# Designing a minibinder for Perkinsus TATA-box-binding protein

The target is TATA-box-binding protein from Perkinsus.

Target sequence: MAAMATVEALLSNSLLTGSPTDSSLAVTSEDIFCQNVLAHANLNTTFDLSQIVKGFRNAEYDPSKFPCVRIRYWRPQCTIAVFRSGKIQATGAASPEDARLAMHRTAARLKARLSCERVKFSDFTCDNILATYDLGSTMNLLGLSRAPAFAKVVAYEPSRYPAVVLRDPGRGVTVDVFSTGRVSMKGKGSIENLCDALNDMLPHILEYRCESLI

Starting binder: MRERILKYLKEEVPNPPKNASPEEMAKLIELFGGDTPENRKKARELWAIWSKGPNLKNADEFLEEVEEELEEQ

A model of the two together, with the target as the first chain:
Amino acid sequence: MAAMATVEALLSNSLLTGSPTDSSLAVTSEDIFCQNVLAHANLNTTFDLSQIVKGFRNAEYDPSKFPCVRIRYWRPQCTIAVFRSGKIQATGAASPEDARLAMHRTAARLKARLSCERVKFSDFTCDNILATYDLGSTMNLLGLSRAPAFAKVVAYEPSRYPAVVLRDPGRGVTVDVFSTGRVSMKGKGSIENLCDALNDMLPHILEYRCESLI
Amino acid sequence: MRERILKYLKEEVPNPPKNASPEEMAKLIELFGGDTPENRKKARELWAIWSKGPNLKNADEFLEEVEEELEEQ
């Protein structure tokens, strides 16, 4: 009796809720590995890009190839593009927070090294986040591609791309599920937005786990 | 500090393994100014950069960032 009630409780908690209400199973920002961030902001003044490259040992500028100075940081890793207009972009950061830090550091260094007191940082925007998650088991992709829950948002063409692609158009998130159990996610705004999208999909995704040795 | 660390990397560790030996890590930590949690982190971060492809320009850029962080404090 106790064992049967425990099994029914576990099944009810994982199947009937259909939601990530069990905090031990819910994906949080700590479970997600952010691989790349694309962000932008404005420094609200114009620049002489040739002067920027002179003031930074870690910068490069080739106007025949691109219209910006690219400044490389290591702690944490991020590349900042500075445009003549005062726009800046961040790429290669491991989080939106790292991108924001690099942008603030760039603004402070432009103020100090070029004596440009008009520099004012504003309106950081995270345009895209690429992140991954590990489901912890292999996946039946053919079954997942036919799941009723995803019928209107699924794409699966394994000859072209070896993942089931699930869209969340309301959040602007795309989730790729691989047969290995790796999940790739992309979307705008925040890691929390990615987590929310994945957690809404996760109960339905997990119905298609393979019953291999874990 | 910066010049001594770059000299150590160039002359003593030209072909770094992915993981530093205890002796290599201890030397690098000492070159950062002694065994503190902050200096252990700096040493591990620099070793990761150096071991992926020994490049003095990358190490120098890393160390410039370390120095600027100290000035901001």
């Amino acid at each position: 009796m106790a064992a049967m009630a425990t099994v029914e409780a576990l099944l009810s908690n994982s199947l009937l809720t259909g939601s990530p209400t069990d905090s031990s199973l819910a994906v949080t920002s700590e479970d997600i590995f952010c691989q790349n961030v694309l962000a932008h902001a404005n420094l609200n003044t114009t620049f002489d890009l040739s002067q920027i490259v002179k003031g930074f040992r870690n910068a490069e500028y080739d106007p025949s190839k691109f219209p910006c100075v690219r400044i490389r940081y290591w702690r944490p890793q991020c590349t900042i593009a500075v445009f003549r207009s005062g726009k800046i972009q961040a790429t290669g950061a491991a989080s939106p927070e790292d991108a924001r830090l690099a942008m603030h550091r760039t603004a402070a260094r432009l103020k100090a090294r070029l004596s440009c007191e008009r520099v004012k940082f504003s309106d950081f925007t995270c345009d895209n986040i690429l992140a991954t998650y590990d489901l912890g088991s292999t996946m039946n992709l053919l079954g997942l591609s036919r799941a009723p829950a995803f019928a209107k948002v699924v794409a699966y063409e394994p000859s072209r791309y070896p993942a089931v692609v699930l869209r969340d158009p309301g959040r602007g998130v795309t989730v790729d599920v691989f047969s290995t159990g790796r999940v790739s996610m992309k979307g705008k705004g925040s890691i929390e937005n990615l987590c929310d999208a994945l957690n809404d999909m996760l109960p339905h995704i997990l119905e298609y786990r393979c019953e291999s040795l874990i | 500090m910066r010049e001594r660390i770059l000299k150590y990397l160039k002359e003593e560790v030209p072909n770094p393994p992915k993981n530093a030996s205890p002796e290599e890590m201890a030397k690098l930590i000492e070159l950062f100014g002694g065994d503190t949690p902050e200096n252990r982190k700096k040493a591990r971060e620099l070793w990761a950069i150096w071991s992926k492809g020994p490049n003095l320009k990358n190490a120098d850029e890393f160390l410039e960032e370390v120095e600027e962080e100290l000035e901001e404090q």

Every structure and binding outcome here is predicted by computation, and none is measured.

## 1. Phe62Met

Phe62, in the binder's fourth helix, rests against target loop residues Trp74 and Arg75. The calculation disfavors methionine here. No reliable pose emerges, perhaps because a flexible chain supports these residues less well than a flat ring. The starting design remains the baseline.

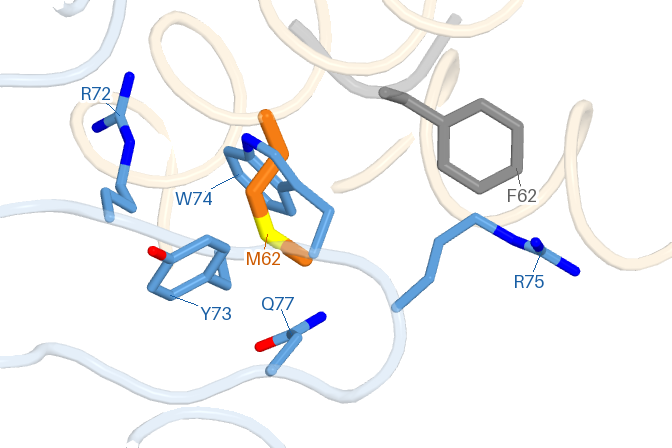
Phe62Met overlaid on the baseline pose near target Trp74 and Arg75, with the old side chain gray, the new one orange and target residues blue. In every panel, a dashed line is a polar contact in that particular model; some don't hold up in repeat predictions, and the text doesn't count them.

## 2. Glu64Tyr

On the same helix, Glu64 lies against target Arg57 and forms a salt bridge with target Arg113. This variant is favored and becomes the baseline. Tyrosine gives up the bridge but still contacts Arg57, while binder Glu72 gains a bridge to target Arg109. An aromatic ring may offer Arg57 a better packing surface.

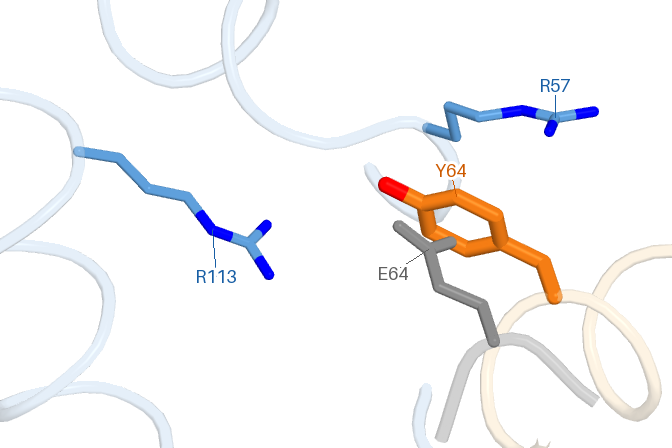
Glu64Tyr with target Arg57 and Arg113.

## 3. Ile49Leu

Ile49 reaches from the binder's third helix to target Trp74. Its isomer is disfavored, so isoleucine stays. Leucine also touches Trp74, and the contacts leave the difference unexplained.

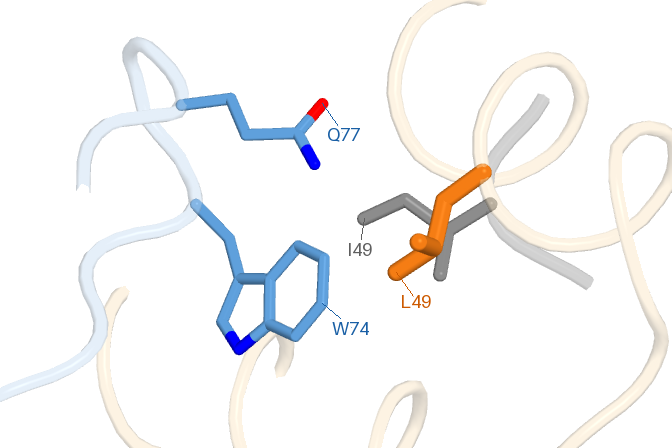
Ile49Leu beside target Trp74 and Gln77.

## 4. Lys57Met

Binder Lys57, in the fourth helix, only grazes target Glu60. The calculation strongly disfavors the change and finds no dependable pose. Attraction to Glu60 may matter, though so faint a contact hardly accounts for the result.

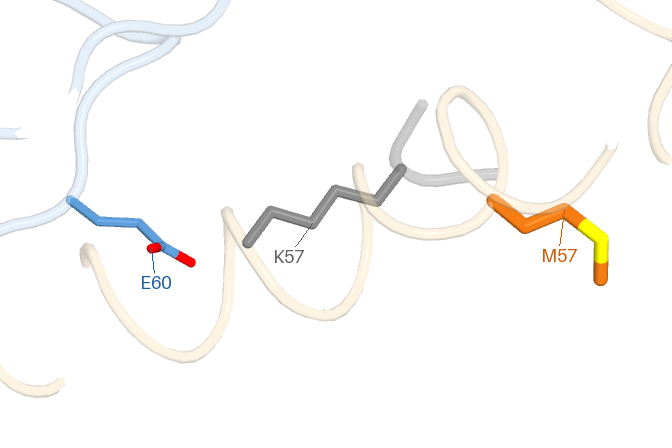
Lys57Met overlaid on the baseline pose near target Glu60.

## 5. Glu61Pro

Binder Glu61 makes a salt bridge to Arg72, on a target strand, and a hydrogen bond to target Trp74. Proline is heavily disfavored. The binder cannot be placed with confidence, plausibly because proline supplies neither interaction and tends to disrupt helices.

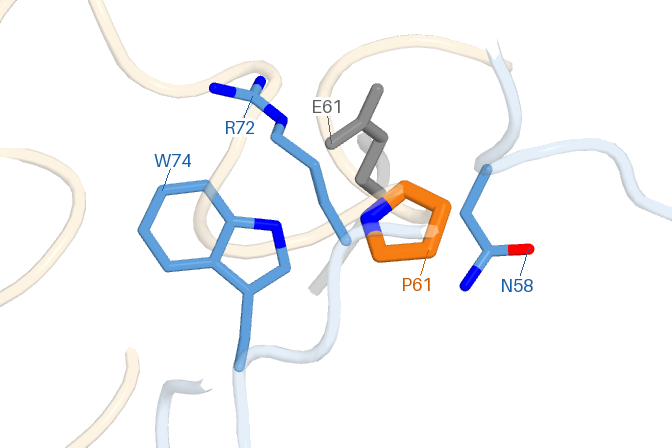
Glu61Pro overlaid on the baseline pose near target Asn58, Arg72 and Trp74.

## 6. Ile49Gln + Tyr64Glu

In the baseline, Ile49 contacts target Trp74 and Tyr64 contacts target Arg57. Together, these changes are strongly disfavored. Gln49 still meets Trp74, but Glu64 only brushes Arg57. Binder Glu65 loses its packing against target Arg75, and binder Glu72 its bridge to target Arg109. Either change could be responsible.

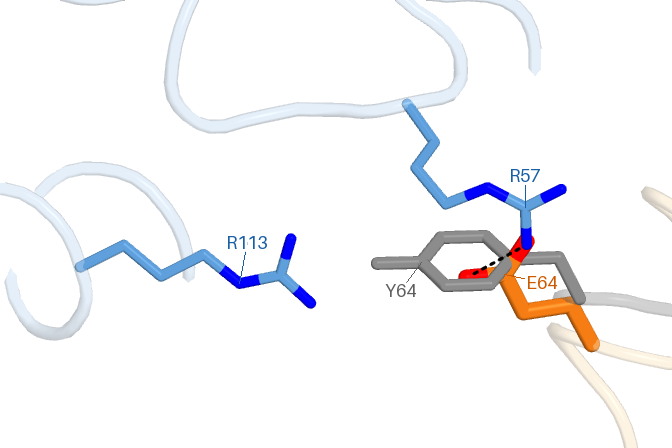
The Tyr64Glu change with target Arg57 and Arg113.

## 7. Glu68Leu + Glu69Asp

Late in the fourth helix, Glu68 pairs with Arg109 and Arg113 on a target helix, and Glu69 pairs with target Arg75. The calculation favors this variant, and both changes enter the baseline.

Leu68 packs against Arg109, while Asp69 bridges Arg75 and Arg109. Binder Tyr64 now reaches target Phe56, and binder Glu61 adds packing with target Asn58 and Arg72, although binder Glu65 stops packing against target Trp74. Closer packing may outweigh the lost bridges, but this comparison cannot separate the two changes.

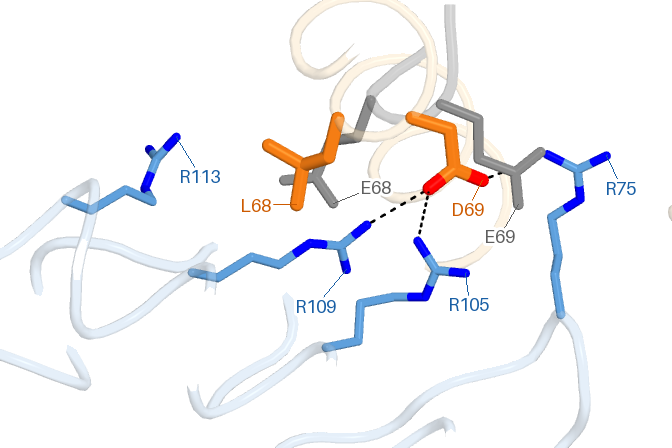
Glu68Leu + Glu69Asp with target Arg75, Arg105, Arg109 and Arg113.

## 8. Ile49Phe

Here the isoleucine touching target Trp74 becomes aromatic. The variant is disfavored by a wide margin. Phe49 keeps that contact, but binder Glu61 loses packing with target Arg72, and binder Glu67 loses a bridge to target Arg57. Since leucine also fares worse, isoleucine's particular shape probably matters more than hydrophobicity alone.

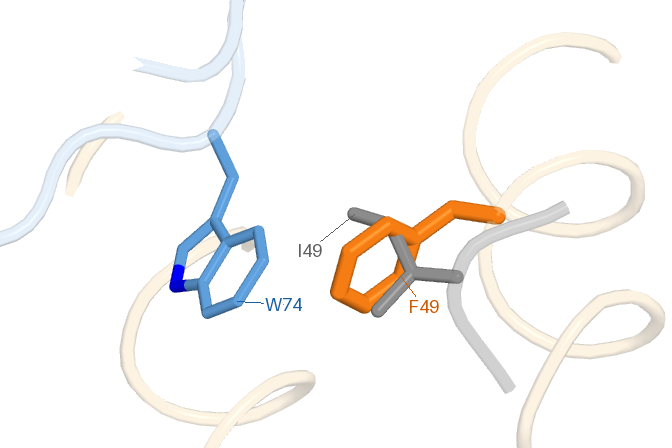
Ile49Phe beside target Trp74.

## 9. Tyr64Glu + Asp69Glu

Binder Tyr64 now lies across target Phe56, Arg57 and Asn58, while binder Asp69 bridges target Arg75 and Arg109. Restoring both original glutamates is strongly disfavored, and the baseline holds. With no trustworthy pose and two simultaneous changes, the cause is unclear.

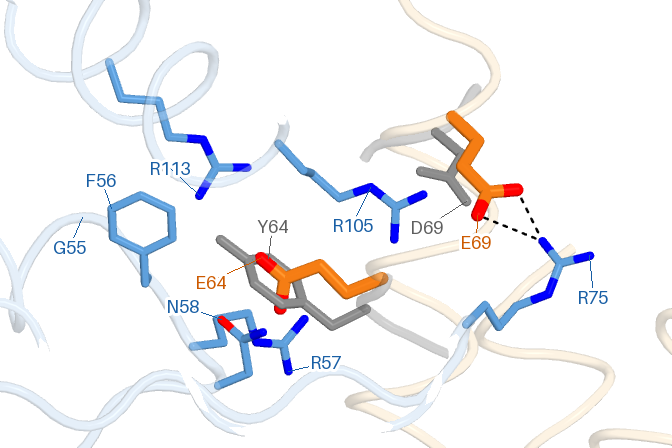
Tyr64Glu + Asp69Glu near target Phe56, Arg57, Asn58 and Arg75.

## 10. Tyr64Glu

This variant replaces only the tyrosine covering target Phe56, Arg57 and Asn58. The calculation weighs heavily against it. Glu64 contacts Arg57 and forms a salt bridge with it, but misses the other two residues. Binder Lys57 also loses a bridge to target Glu60, and binder Glu61 packs less extensively. Broad coverage of this loop appears to be worth more than a charge pair.

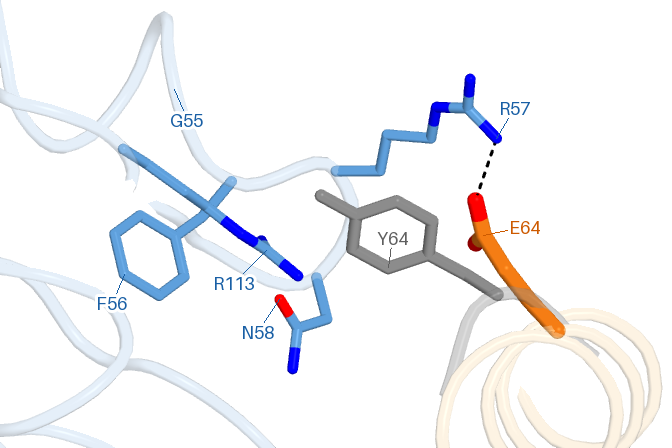
Tyr64Glu with target Phe56, Arg57, Asn58 and Arg113.

## 11. Asp69Glu

The binder aspartate bridging target Arg75 and Arg109 is lengthened by one carbon. The change is favored, giving a new baseline. Glu69 retains only the Arg75 bridge, so the contacts do not explain the gain, though glutamate generally suits helices better.

This baseline differs from variant 2 only by Leu68, which isolates that leucine as beneficial. It probably suits the nonpolar stem of target Arg109.

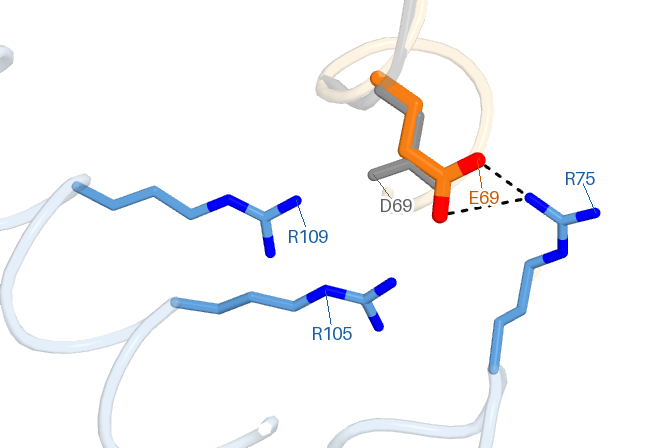
Asp69Glu with target Arg75, Arg105 and Arg109.

## 12. Glu61Lys

Binder Glu61 packs against target Asn58 and Arg72, bridges Arg72 and hydrogen-bonds to target Trp74. Reversing its charge is strongly disfavored. Lys61 pairs with target Glu60 and touches Asn58 and Trp74, but makes neither original polar interaction. The binder's own Asn58 also loses its hydrogen bond to Arg72. As with proline, losing the carboxylate is a likely cost.

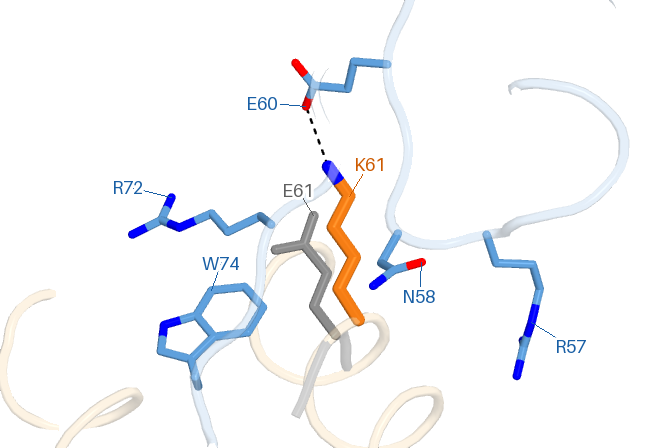
Glu61Lys among target Asn58, Glu60, Arg72 and Trp74.

## 13. Glu71Trp

Near the binder's C-terminus, Glu71 forms a salt bridge with target Arg113. The calculation strongly disfavors tryptophan and yields no convincing pose. With Glu64 and Glu68 already replaced, Arg113 may depend on this acidic partner.

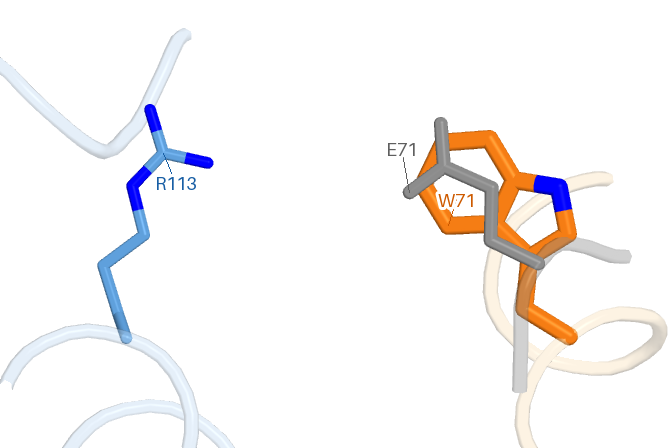
Glu71Trp beside target Arg113.

## 14. Val66Gln

Val66, in the binder's fourth helix, sits against target Arg75. Glutamine proves heavily disfavored. It makes only glancing contact with Arg75, suggesting that a compact nonpolar group supports the arginine better.

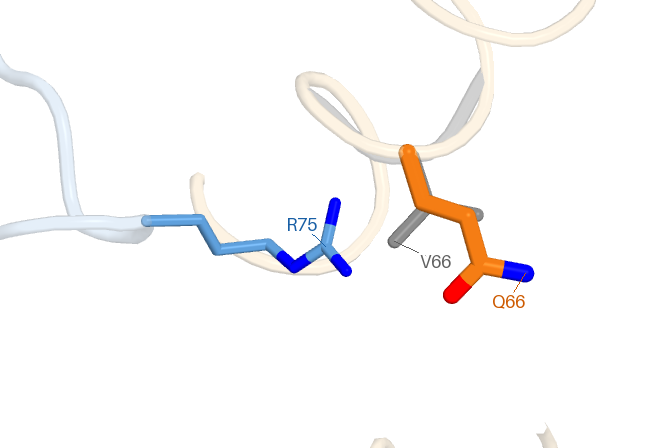
Val66Gln beside target Arg75.

## 15. Asn58Asp + Phe62Leu

Binder Asn58 hydrogen-bonds to target Arg72 and touches target Trp74, while binder Phe62 contacts target Trp74 and Arg75. The pair of changes is strongly disfavored. Asp58 gains a salt bridge to Arg72 and both positions keep their packing partners, but the pose shifts. Binder Glu61 loses its packing, and binder Tyr64 leaves target Phe56. The shift may be the cost, though neither change can be singled out.

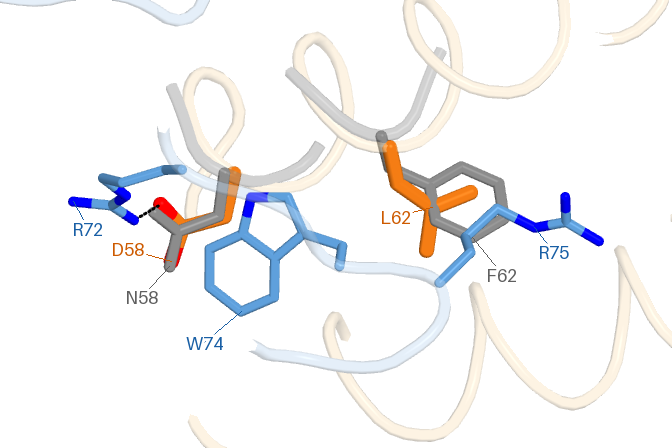
Asn58Asp + Phe62Leu with target Arg72, Trp74 and Arg75.

## 16. Glu65Tyr

Binder Glu65 lies against target Tyr73 and Arg75 and hydrogen-bonds to the backbone of target Trp74 and Arg75. Tyrosine is disfavored by a large margin, and no credible pose is found. A bulky ring probably cannot reproduce the carboxylate's hold on the backbone.

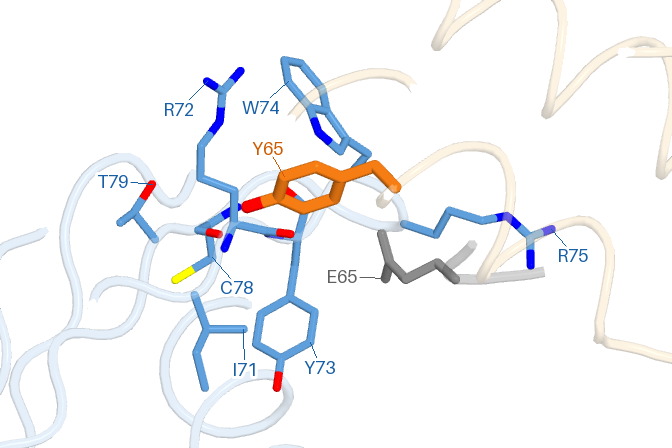
Glu65Tyr overlaid on the baseline pose near target Tyr73, Trp74 and Arg75.

## What the target wants

The best design is variant 11, carrying Glu64Tyr + Glu68Leu. The calculation favors it strongly over the start and models its interface with confidence.

Final binder: MRERILKYLKEEVPNPPKNASPEEMAKLIELFGGDTPENRKKARELWAIWSKGPNLKNADEFLYEVELELEEQ

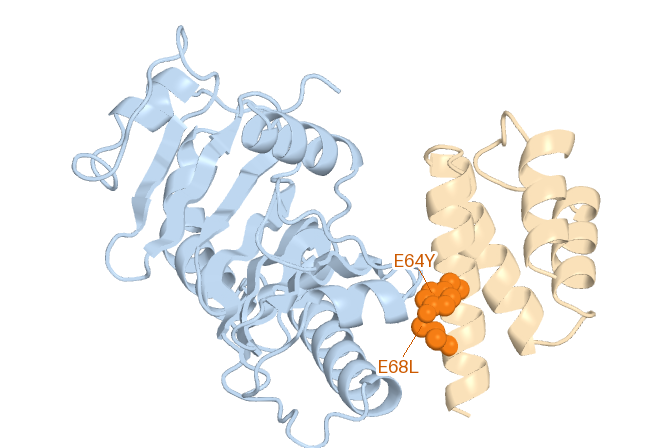
The final complex, with the target pale blue, the binder pale orange and the changed side chains as orange spheres.

The predictions favor a fourth helix that meets this arginine-rich surface with both acids and packing groups. Binder Glu61 engages target Arg72 and Trp74, and binder Glu65 holds the backbone of target Trp74 and Arg75. Binder Glu69, Glu71 and Glu72 pair with target Arg75, Arg113 and Arg109, respectively.

For packing, the predictions favor Tyr64 across the target loop from Phe56 to Asn58, where it also hydrogen-bonds to the Arg57 backbone, and Leu68 against target Arg109. Around target Trp74 and Arg75, they favor keeping the binder's branched Ile49, aromatic Phe62 and compact Val66.

The changes they weigh against include reshaping those packing residues, replacing binder Lys57 with methionine, and giving up the acids at binder positions 61, 65 and 71. They also caution against putting an acid beside every target arginine, since at binder positions 64 and 68 an uncharged side chain is predicted to serve better.